Q: The target is a bacterial winged helix-turn-helix transcriptional regulator, possibly just one domain of it, and the binder is a 68-residue minibinder.

Target sequence: MLDRLFGNRTASRVLLYLRRYGEGYPSGIASTFGLGLRSVQLQLEKLEAEGIIASRMKGRTRVFSWNPSWPLLDELKGLLDRAFDYMDPEEIEKHYMQRTRPRRRGKPVDDQR

Starting design: MMSKEEIEDAIEFAKEAINIFFKALKRLREAGEESDSPQYKRAIRFVRRLMRRLREELEELEEELEEQ

The predicted pose of the binder on its target:
């Protein structure tokens, strides 16, 4: 679904990761999904070049997060929330509930209004 | 390999995505001066590219559904 839209699985997973966790660094995203580090870096660089995300240095680590000035950000986030609504609950538990206490379970599949 | 239900979900998602971005682009055009900035032009170009892909994927999905 989202993979077909962005033309590859890495791009869609990077976007969903950032929607779920708010920020991420290349190796953390790569390890979460078992993806190649270089592939994750490439997609993050493409998204930053578009202005959708921005990066900052946290020590020696480059951390990426949403660019609040991107004019269509709310619409993109809404689309990603709808993508979560179509995702199997097992996939959500496997990849998108790590490092945090469980979120209220209905929220990702509830109406996103 | 997609089931009929998965194809139908993908079609609904694509239609919703197209509608979301269509309304967003209309909002930006109606805002006027803000849409002239390089940042806004880049964003509009990116979303138009996404919408083109969504329409292509929607056609393919509808064909797949008819074959079921």
């Amino acid at each position: 679904m989202l993979d077909r839209l962005f033309g590859n699985r890495t791009a869609s997973r990077v976007l969903l990761y950032l929607r779920r966790y708010g920020e991420g660094y290349p190796s953390g995203i790569a390890s979460t999904f078992g993806l190649g580090l270089r592939s994750v870096q490439l997609q993050l660089e493409k998204l930053e070049a578009e202005g959708i995300i921005a990066s900052r240095m946290k020590g020696r680590t480059r951390v990426f997060s949403w660019n609040p000035s991107w004019p269509l950000l709310d619409e993109l986030k809404g689309l990603l929330d709808r993508a979560f609504d179509y995702m199997d609950p097992e996939e959500i538990e496997k990849h998108y509930m790590q490092r945090t206490r469980p979120r209220r379970r209905g929220k990702p599949v509830d109406d996103q209004r | 390999m997609m089931s009929k239900e998965e194809i139908e979900d993908a079609i609904e998602f694509a239609k919703e995505a197209i509608n979301i971005f269509f309304k967003a682009l209309k909002r930006l055009r109606e805002a006027g001066e803000e849409s002239d900035s390089p940042q806004y032009k880049r964003a509009i170009r990116f979303v138009r590219r996404l919408m083109r892909r969504l329409r292509e994927e929607l056609e393919e999905l509808e064909e797949e559904l008819e074959e079921q």

How does this design sit on the target?

A: The structures and outcomes here all come from computational predictions assessed at the interface, not from measurements. The binder lays two helices against the target. On the first, Phe13 nestles among the target's Met1, Leu2, Leu79, Arg82, Ala83 and Tyr86, while Phe21 meets Glu75, Leu76 and Leu79. On the second, Phe46 rests on the target's Glu50, Ile52 and Trp70, and Leu50 on Leu5 and Phe6. Salt bridges link the binder to the target's Arg4, Glu50, Glu75 and Arg82.

Q: What does A17P do in the first helix?

A: The modelled interface deteriorates, so the starting design remains the incumbent. The binder's Ala17 only grazes the target's Leu79, whereas proline presses against both Leu79 and Arg82. Proline lacks a backbone amide hydrogen and tends to kink a helix, which probably outweighs the added contact.

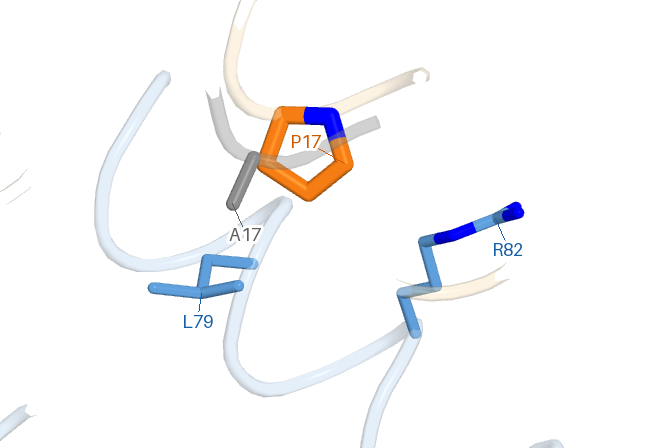
A17P beside the target's Leu79 and Arg82, with the old side chain gray, the new one orange and target residues blue. Here and below, any dashes link polar atoms that lie close in one sampled model; the text follows the consensus of the predictions, so the two can differ.

Q: And E12D, in the same helix?

A: It ranks about the same and is not kept. The binder's Glu12 lies against the target's Tyr86, which the shorter aspartate scarcely reaches. That contact seems to contribute little.

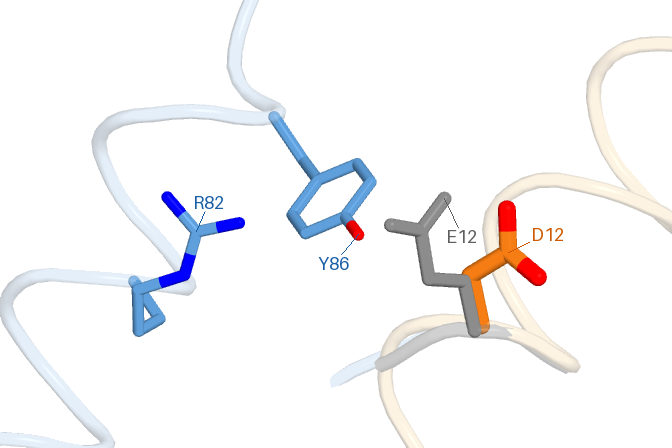
E12D with the target's Arg82 and Tyr86.

Q: What about R42Y, on the second helix?

A: Predicted affinity decreases, and the incumbent stays. The binder's Arg42 rests against the target's Glu50, but tyrosine finds no lasting partner. Nearby, the binder's Phe46 loses Glu50, and its Ala43 shifts from the target's Trp70 to Leu72. The rigid ring may disturb how this stretch sits.

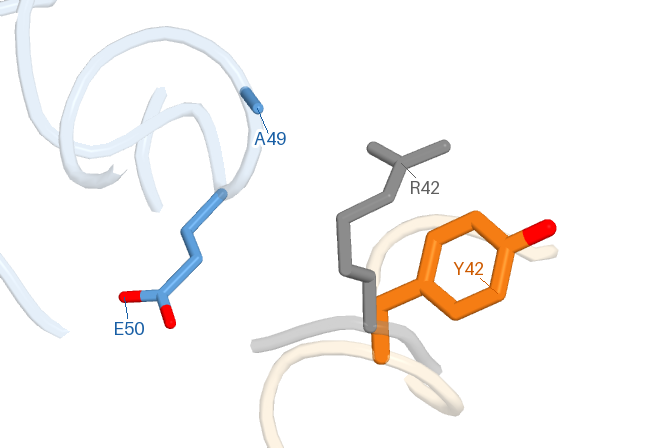
R42Y near the target's Ala49 and Glu50.

Q: How does the charge reversal E16K fare?

A: The ranking is essentially unchanged, and the mutation is set aside. The binder's Glu16, in the first helix, forms a salt bridge with the target's Arg82, while lysine hydrogen-bonds to Tyr86 instead. The bridge from binder Arg49 to target Glu50 also disappears. Either the new bond compensates or these bridges are worth little.

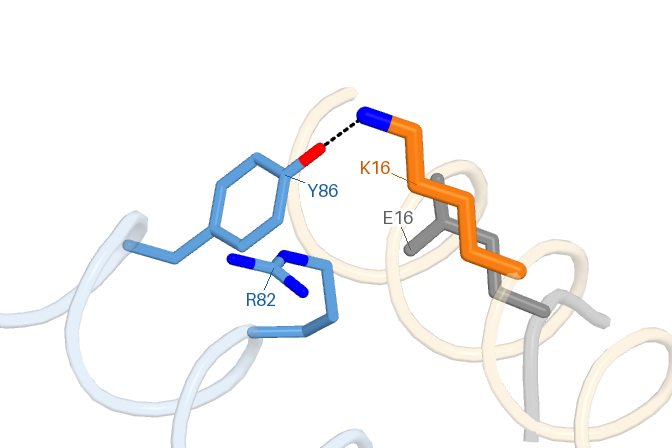
E16K with the target's Arg82 and Tyr86.

Q: What happens with D9F+R49K?

A: Predicted affinity holds level, so neither is carried forward. In the binder's first helix, Phe9 leans on the target's Tyr86 as Asp9 does. In the second, Lys49 fails to maintain the salt bridge that Arg49 makes with the target's Glu50. Both mutations could be harmless, or their effects could cancel.

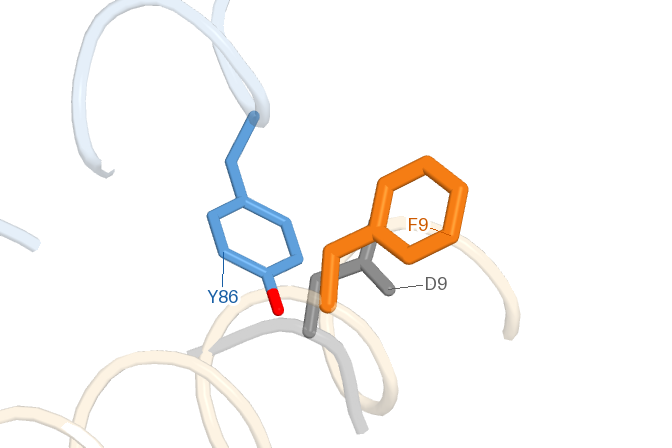
D9F next to the target's Tyr86.

Q: What comes of V47A, in the second helix?

A: The modelled interface improves, and this mutant becomes the incumbent. The binder's Val47 sits against the target's Leu72, which alanine only brushes, and the binder's Ala43 now takes up contact with that leucine. Meanwhile binder Phe46 loses target Glu50, and binder Leu50 loses target Phe6. The contacts alone don't explain the gain, though alanine favors a helix more than valine does and may let this one settle more comfortably.

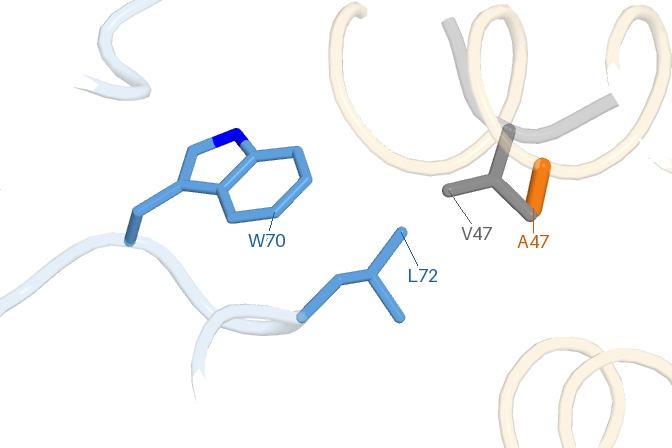
V47A by the target's Trp70 and Leu72.

Q: On that background, what does L28N+A47L do?

A: It ranks far worse and is dropped. The binder's Leu28, in the first helix, covers the target's Leu72, whereas polar asparagine makes no stable contact. The new Leu47 does reach Leu72, but the binder's Arg27 and Gln39 both lose their hold on the target's Pro71. Removing hydrophobic cover and crowding position 47 are both plausible causes, and this pair cannot separate them.

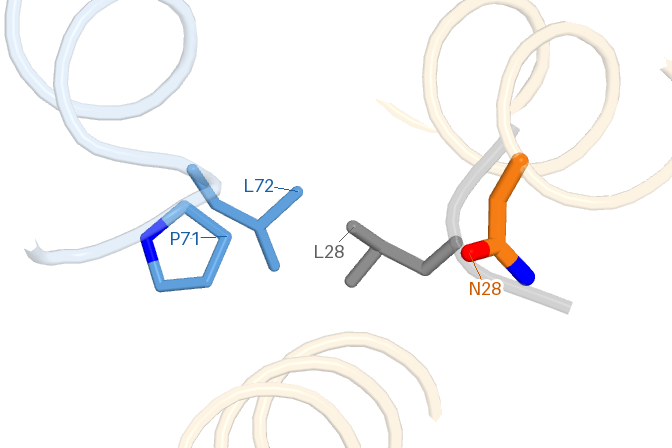
L28N with the target's Pro71 and Leu72.

Q: What about adding a hydroxyl with F46Y?

A: The modelled interface is about as good as before, and phenylalanine stays. Either ring on the binder's second helix lies against the target's Ile52 and Trp70, and tyrosine also reaches Glu50. The shared aromatic ring presumably does the work.

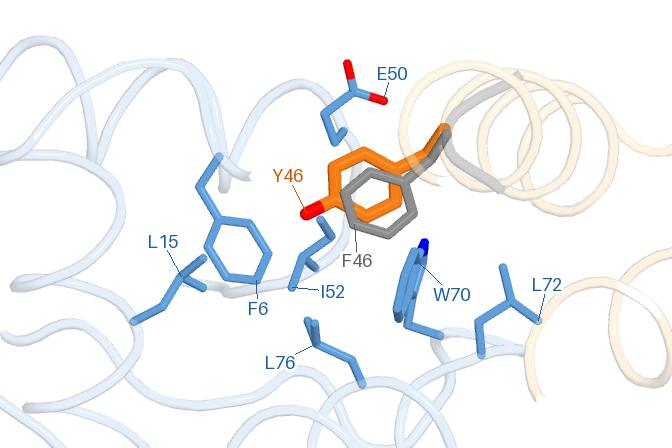
F46Y among target residues including Phe6, Glu50, Ile52 and Trp70.

Q: And A10G, early in the first helix?

A: There is no real change in rank, and it is not adopted. Alanine and glycine alike only skim the target's Met1, so the methyl group appears dispensable.

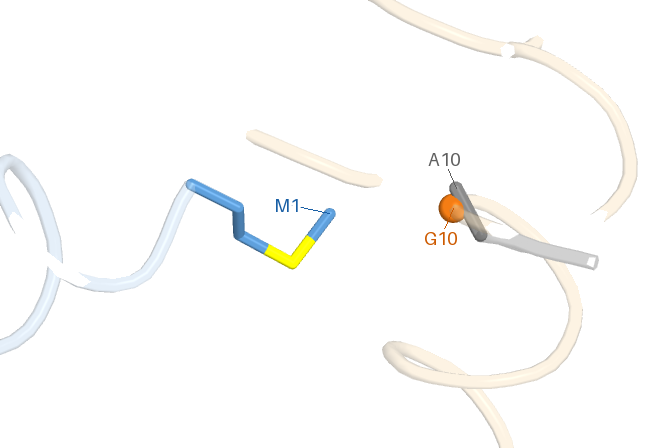
A10G near the target's Met1.

Q: How does E16Y compare with the incumbent?

A: Predicted affinity is much the same, so the incumbent stands. Tyrosine trades the salt bridge with the target's Arg82 for packing against that residue, and the binder's Ala17 gains contact with the target's Leu79. A ring alongside arginine seems to serve about as well as an opposite charge.

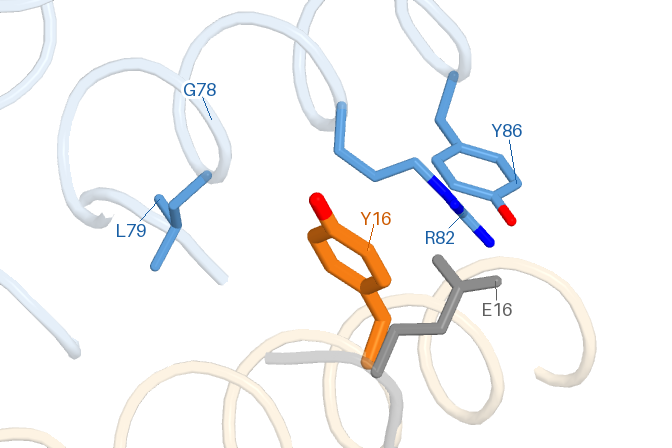
E16Y with the target's Gly78, Leu79, Arg82 and Tyr86.

Q: And E16V?

A: This mutant also ranks level and is left behind. Valine rests against the target's Arg82 with no charge to pair with it, further suggesting that the binder can do without this salt bridge.

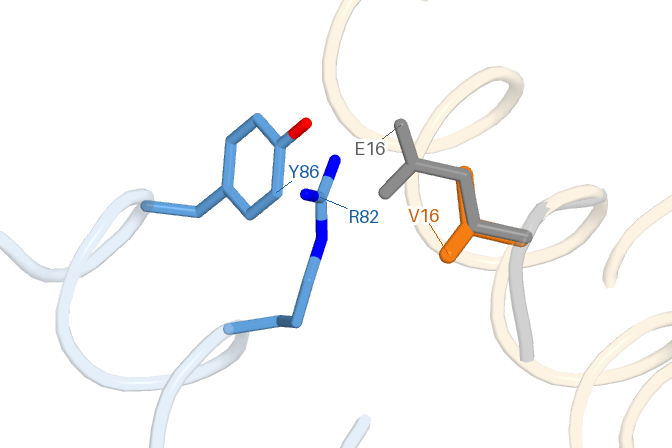
E16V beside the target's Arg82 and Tyr86.

Q: What is the effect of A10N+F21E, both in the first helix?

A: The modelled interface neither improves nor deteriorates appreciably, and neither mutation is kept. The binder's Asn10 meets the target's Met1 more fully than alanine does. Glu21 retains the phenylalanine's contact with the target's Leu79 but loses Glu75. The binder's Ala17 and Ile20 gain contact with Leu79, and its Leu50 with the target's Phe6. These gains may offset the missing ring, so the pair doesn't show that Phe21 is expendable alone.

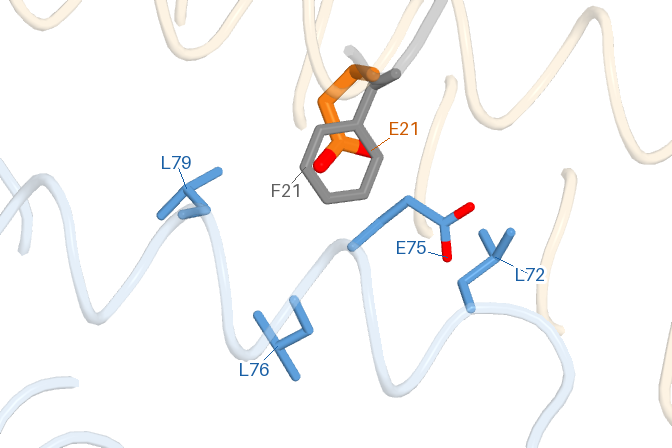
F21E with the target's Leu72, Glu75, Leu76 and Leu79.

Q: What about R27H+R42E?

A: The pair is predicted to weaken binding and is discarded. The binder's Arg27, in the first helix, hydrogen-bonds to the backbone of the target's Pro71 and forms a salt bridge with Glu75. Histidine, shorter and mostly uncharged, keeps neither. On the second helix, Glu42 largely withdraws from the target's Glu50, as like charges might. Either mutation could account for the decline.

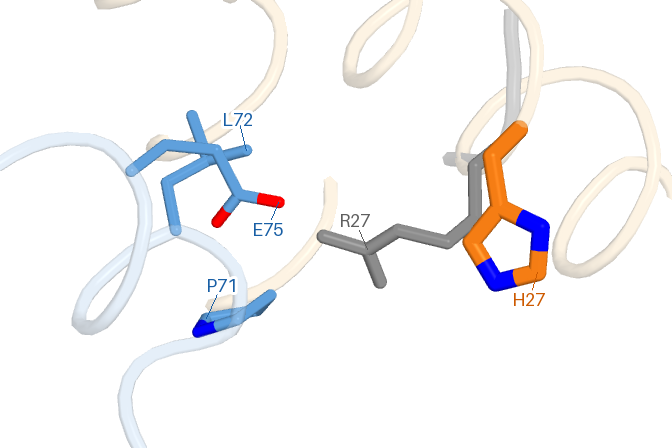
R27H with the target's Pro71, Leu72 and Glu75.

Q: What does E16Q do?

A: It makes no appreciable difference to the ranking, and the incumbent is unchanged. Neutral glutamine gives up the salt bridge and makes only glancing contact with the target's Arg82 and Tyr86. Binder position 16 evidently tolerates very different chemistries.

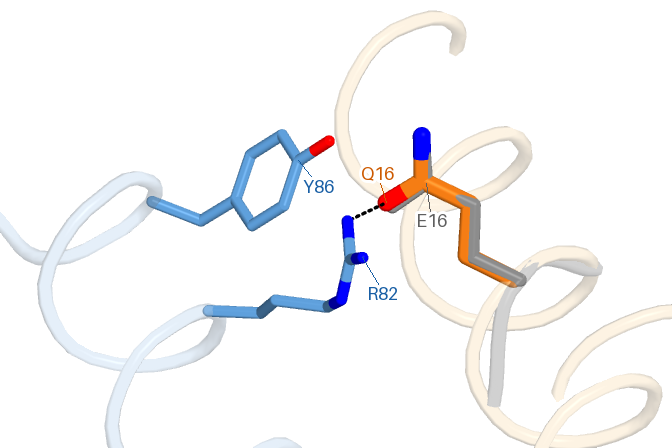
E16Q near the target's Arg82 and Tyr86.

Q: And E16Q+A24G?

A: Predicted affinity increases, and both mutations join V47A in the new incumbent. Gln16 again only grazes the target's Arg82 and Tyr86, and since E16Q alone is neutral, the gain points to A24G, at least alongside glutamine. The binder's Ala24 presses on the target's Glu75, whereas glycine lightly touches Glu75 and Leu72. Along the same helix, Ala17, Ile20 and Phe21 gain contact with the target's Leu79, Gly78 and Leu72, respectively. Removing the methyl group probably lets the helices lie closer, despite glycine's usual cost to helix stability.

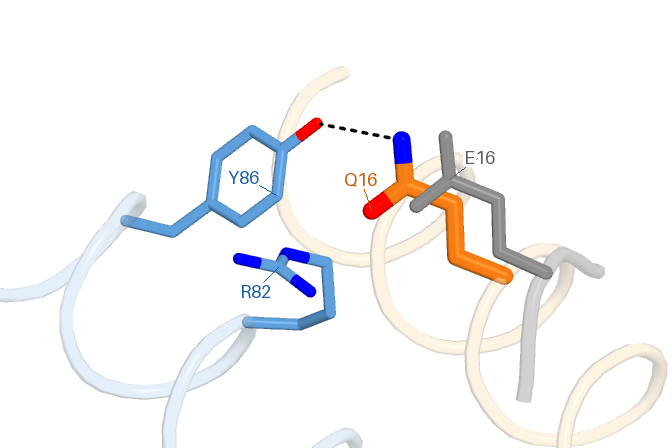
The E16Q mutation of E16Q+A24G, with the target's Arg82 and Tyr86.

Q: From there, how does G24S fare?

A: The mutant ranks worse, so glycine stays. Serine contacts the target's Glu75 and hydrogen-bonds to it, but the binder's Glu12, Ala14 and Ala17 lose the target's Tyr86, Met1 and Leu79, respectively. As with alanine, even a small side chain here seems to prop the first helix away from the target.

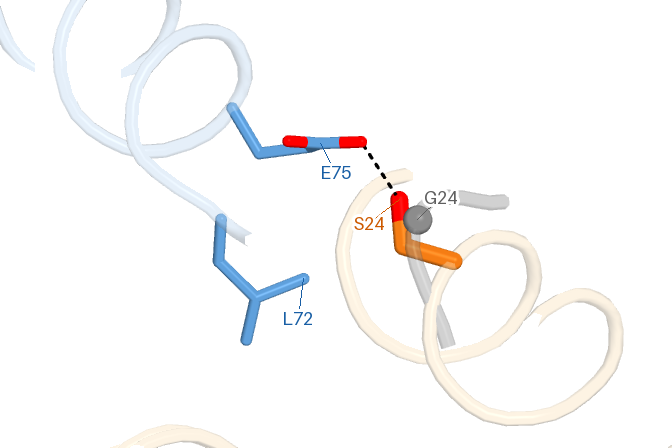
G24S with the target's Leu72 and Glu75.

Q: What about R42L?

A: Predicted affinity barely moves, and the mutation is not taken up. In this incumbent, the binder's Arg42 only skirts the target's Ala49 and Glu50, and leucine does likewise. A positive charge seems unnecessary here, so the earlier decline with tyrosine may reflect its shape or the different background.

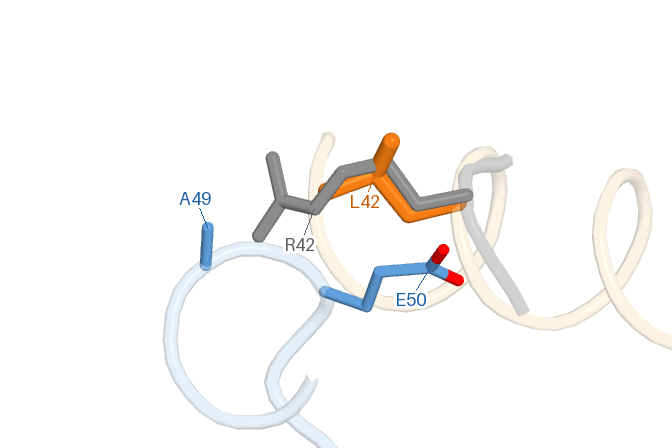
R42L beside the target's Ala49 and Glu50.

Q: Which design comes out best overall?

A: The one carrying E16Q+A24G+V47A, which ranks better than the start and has a confidently predicted interface.

Final design: MMSKEEIEDAIEFAKQAINIFFKGLKRLREAGEESDSPQYKRAIRFARRLMRRLREELEELEEELEEQ

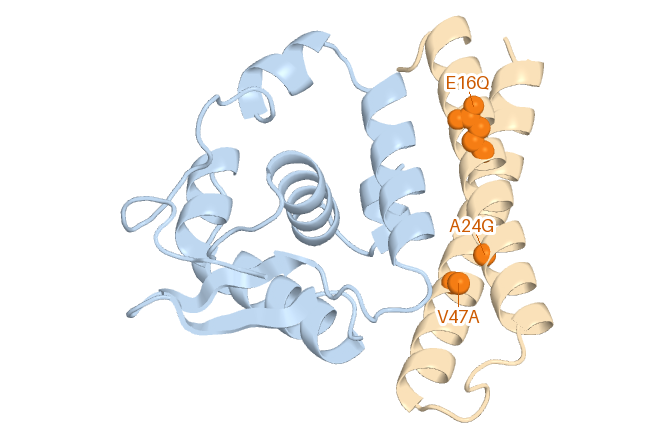
The whole final complex, with the target pale blue, the binder pale orange and the side chains that differ from the start as orange spheres.

Q: So what does this target want from a binder?

A: The predictions favor two closely seated helices with a hydrophobic face. The binder's Phe13 and Phe21 cover the target's helix around Leu79, Leu28 covers Pro71 and Leu72, and Leu50 and Leu54 meet Leu5. Position 46 suits an aromatic ring, phenylalanine or tyrosine, against the target's Ile52 and Trp70. Among polar residues, the binder's Arg27 engages the target's Pro71 backbone and Glu75, Arg53 bonds to the Leu5 backbone, and Glu57 and Glu60 pair with Arg4. Most of these roles are inferred from contacts rather than isolated mutations.

The clearest preference is for little bulk facing the target's Leu72 and Glu75, with glycine at binder position 24 and alanine at 47. Position 16 is permissive, and positions 10 and 12 accept smaller residues. The predictions argue against proline at 17, serine at 24 and tyrosine at 42, as well as the pairs R27H+R42E and especially L28N+A47L. On this surface, they favor a close overall fit above an extra hydrogen bond that costs packing elsewhere.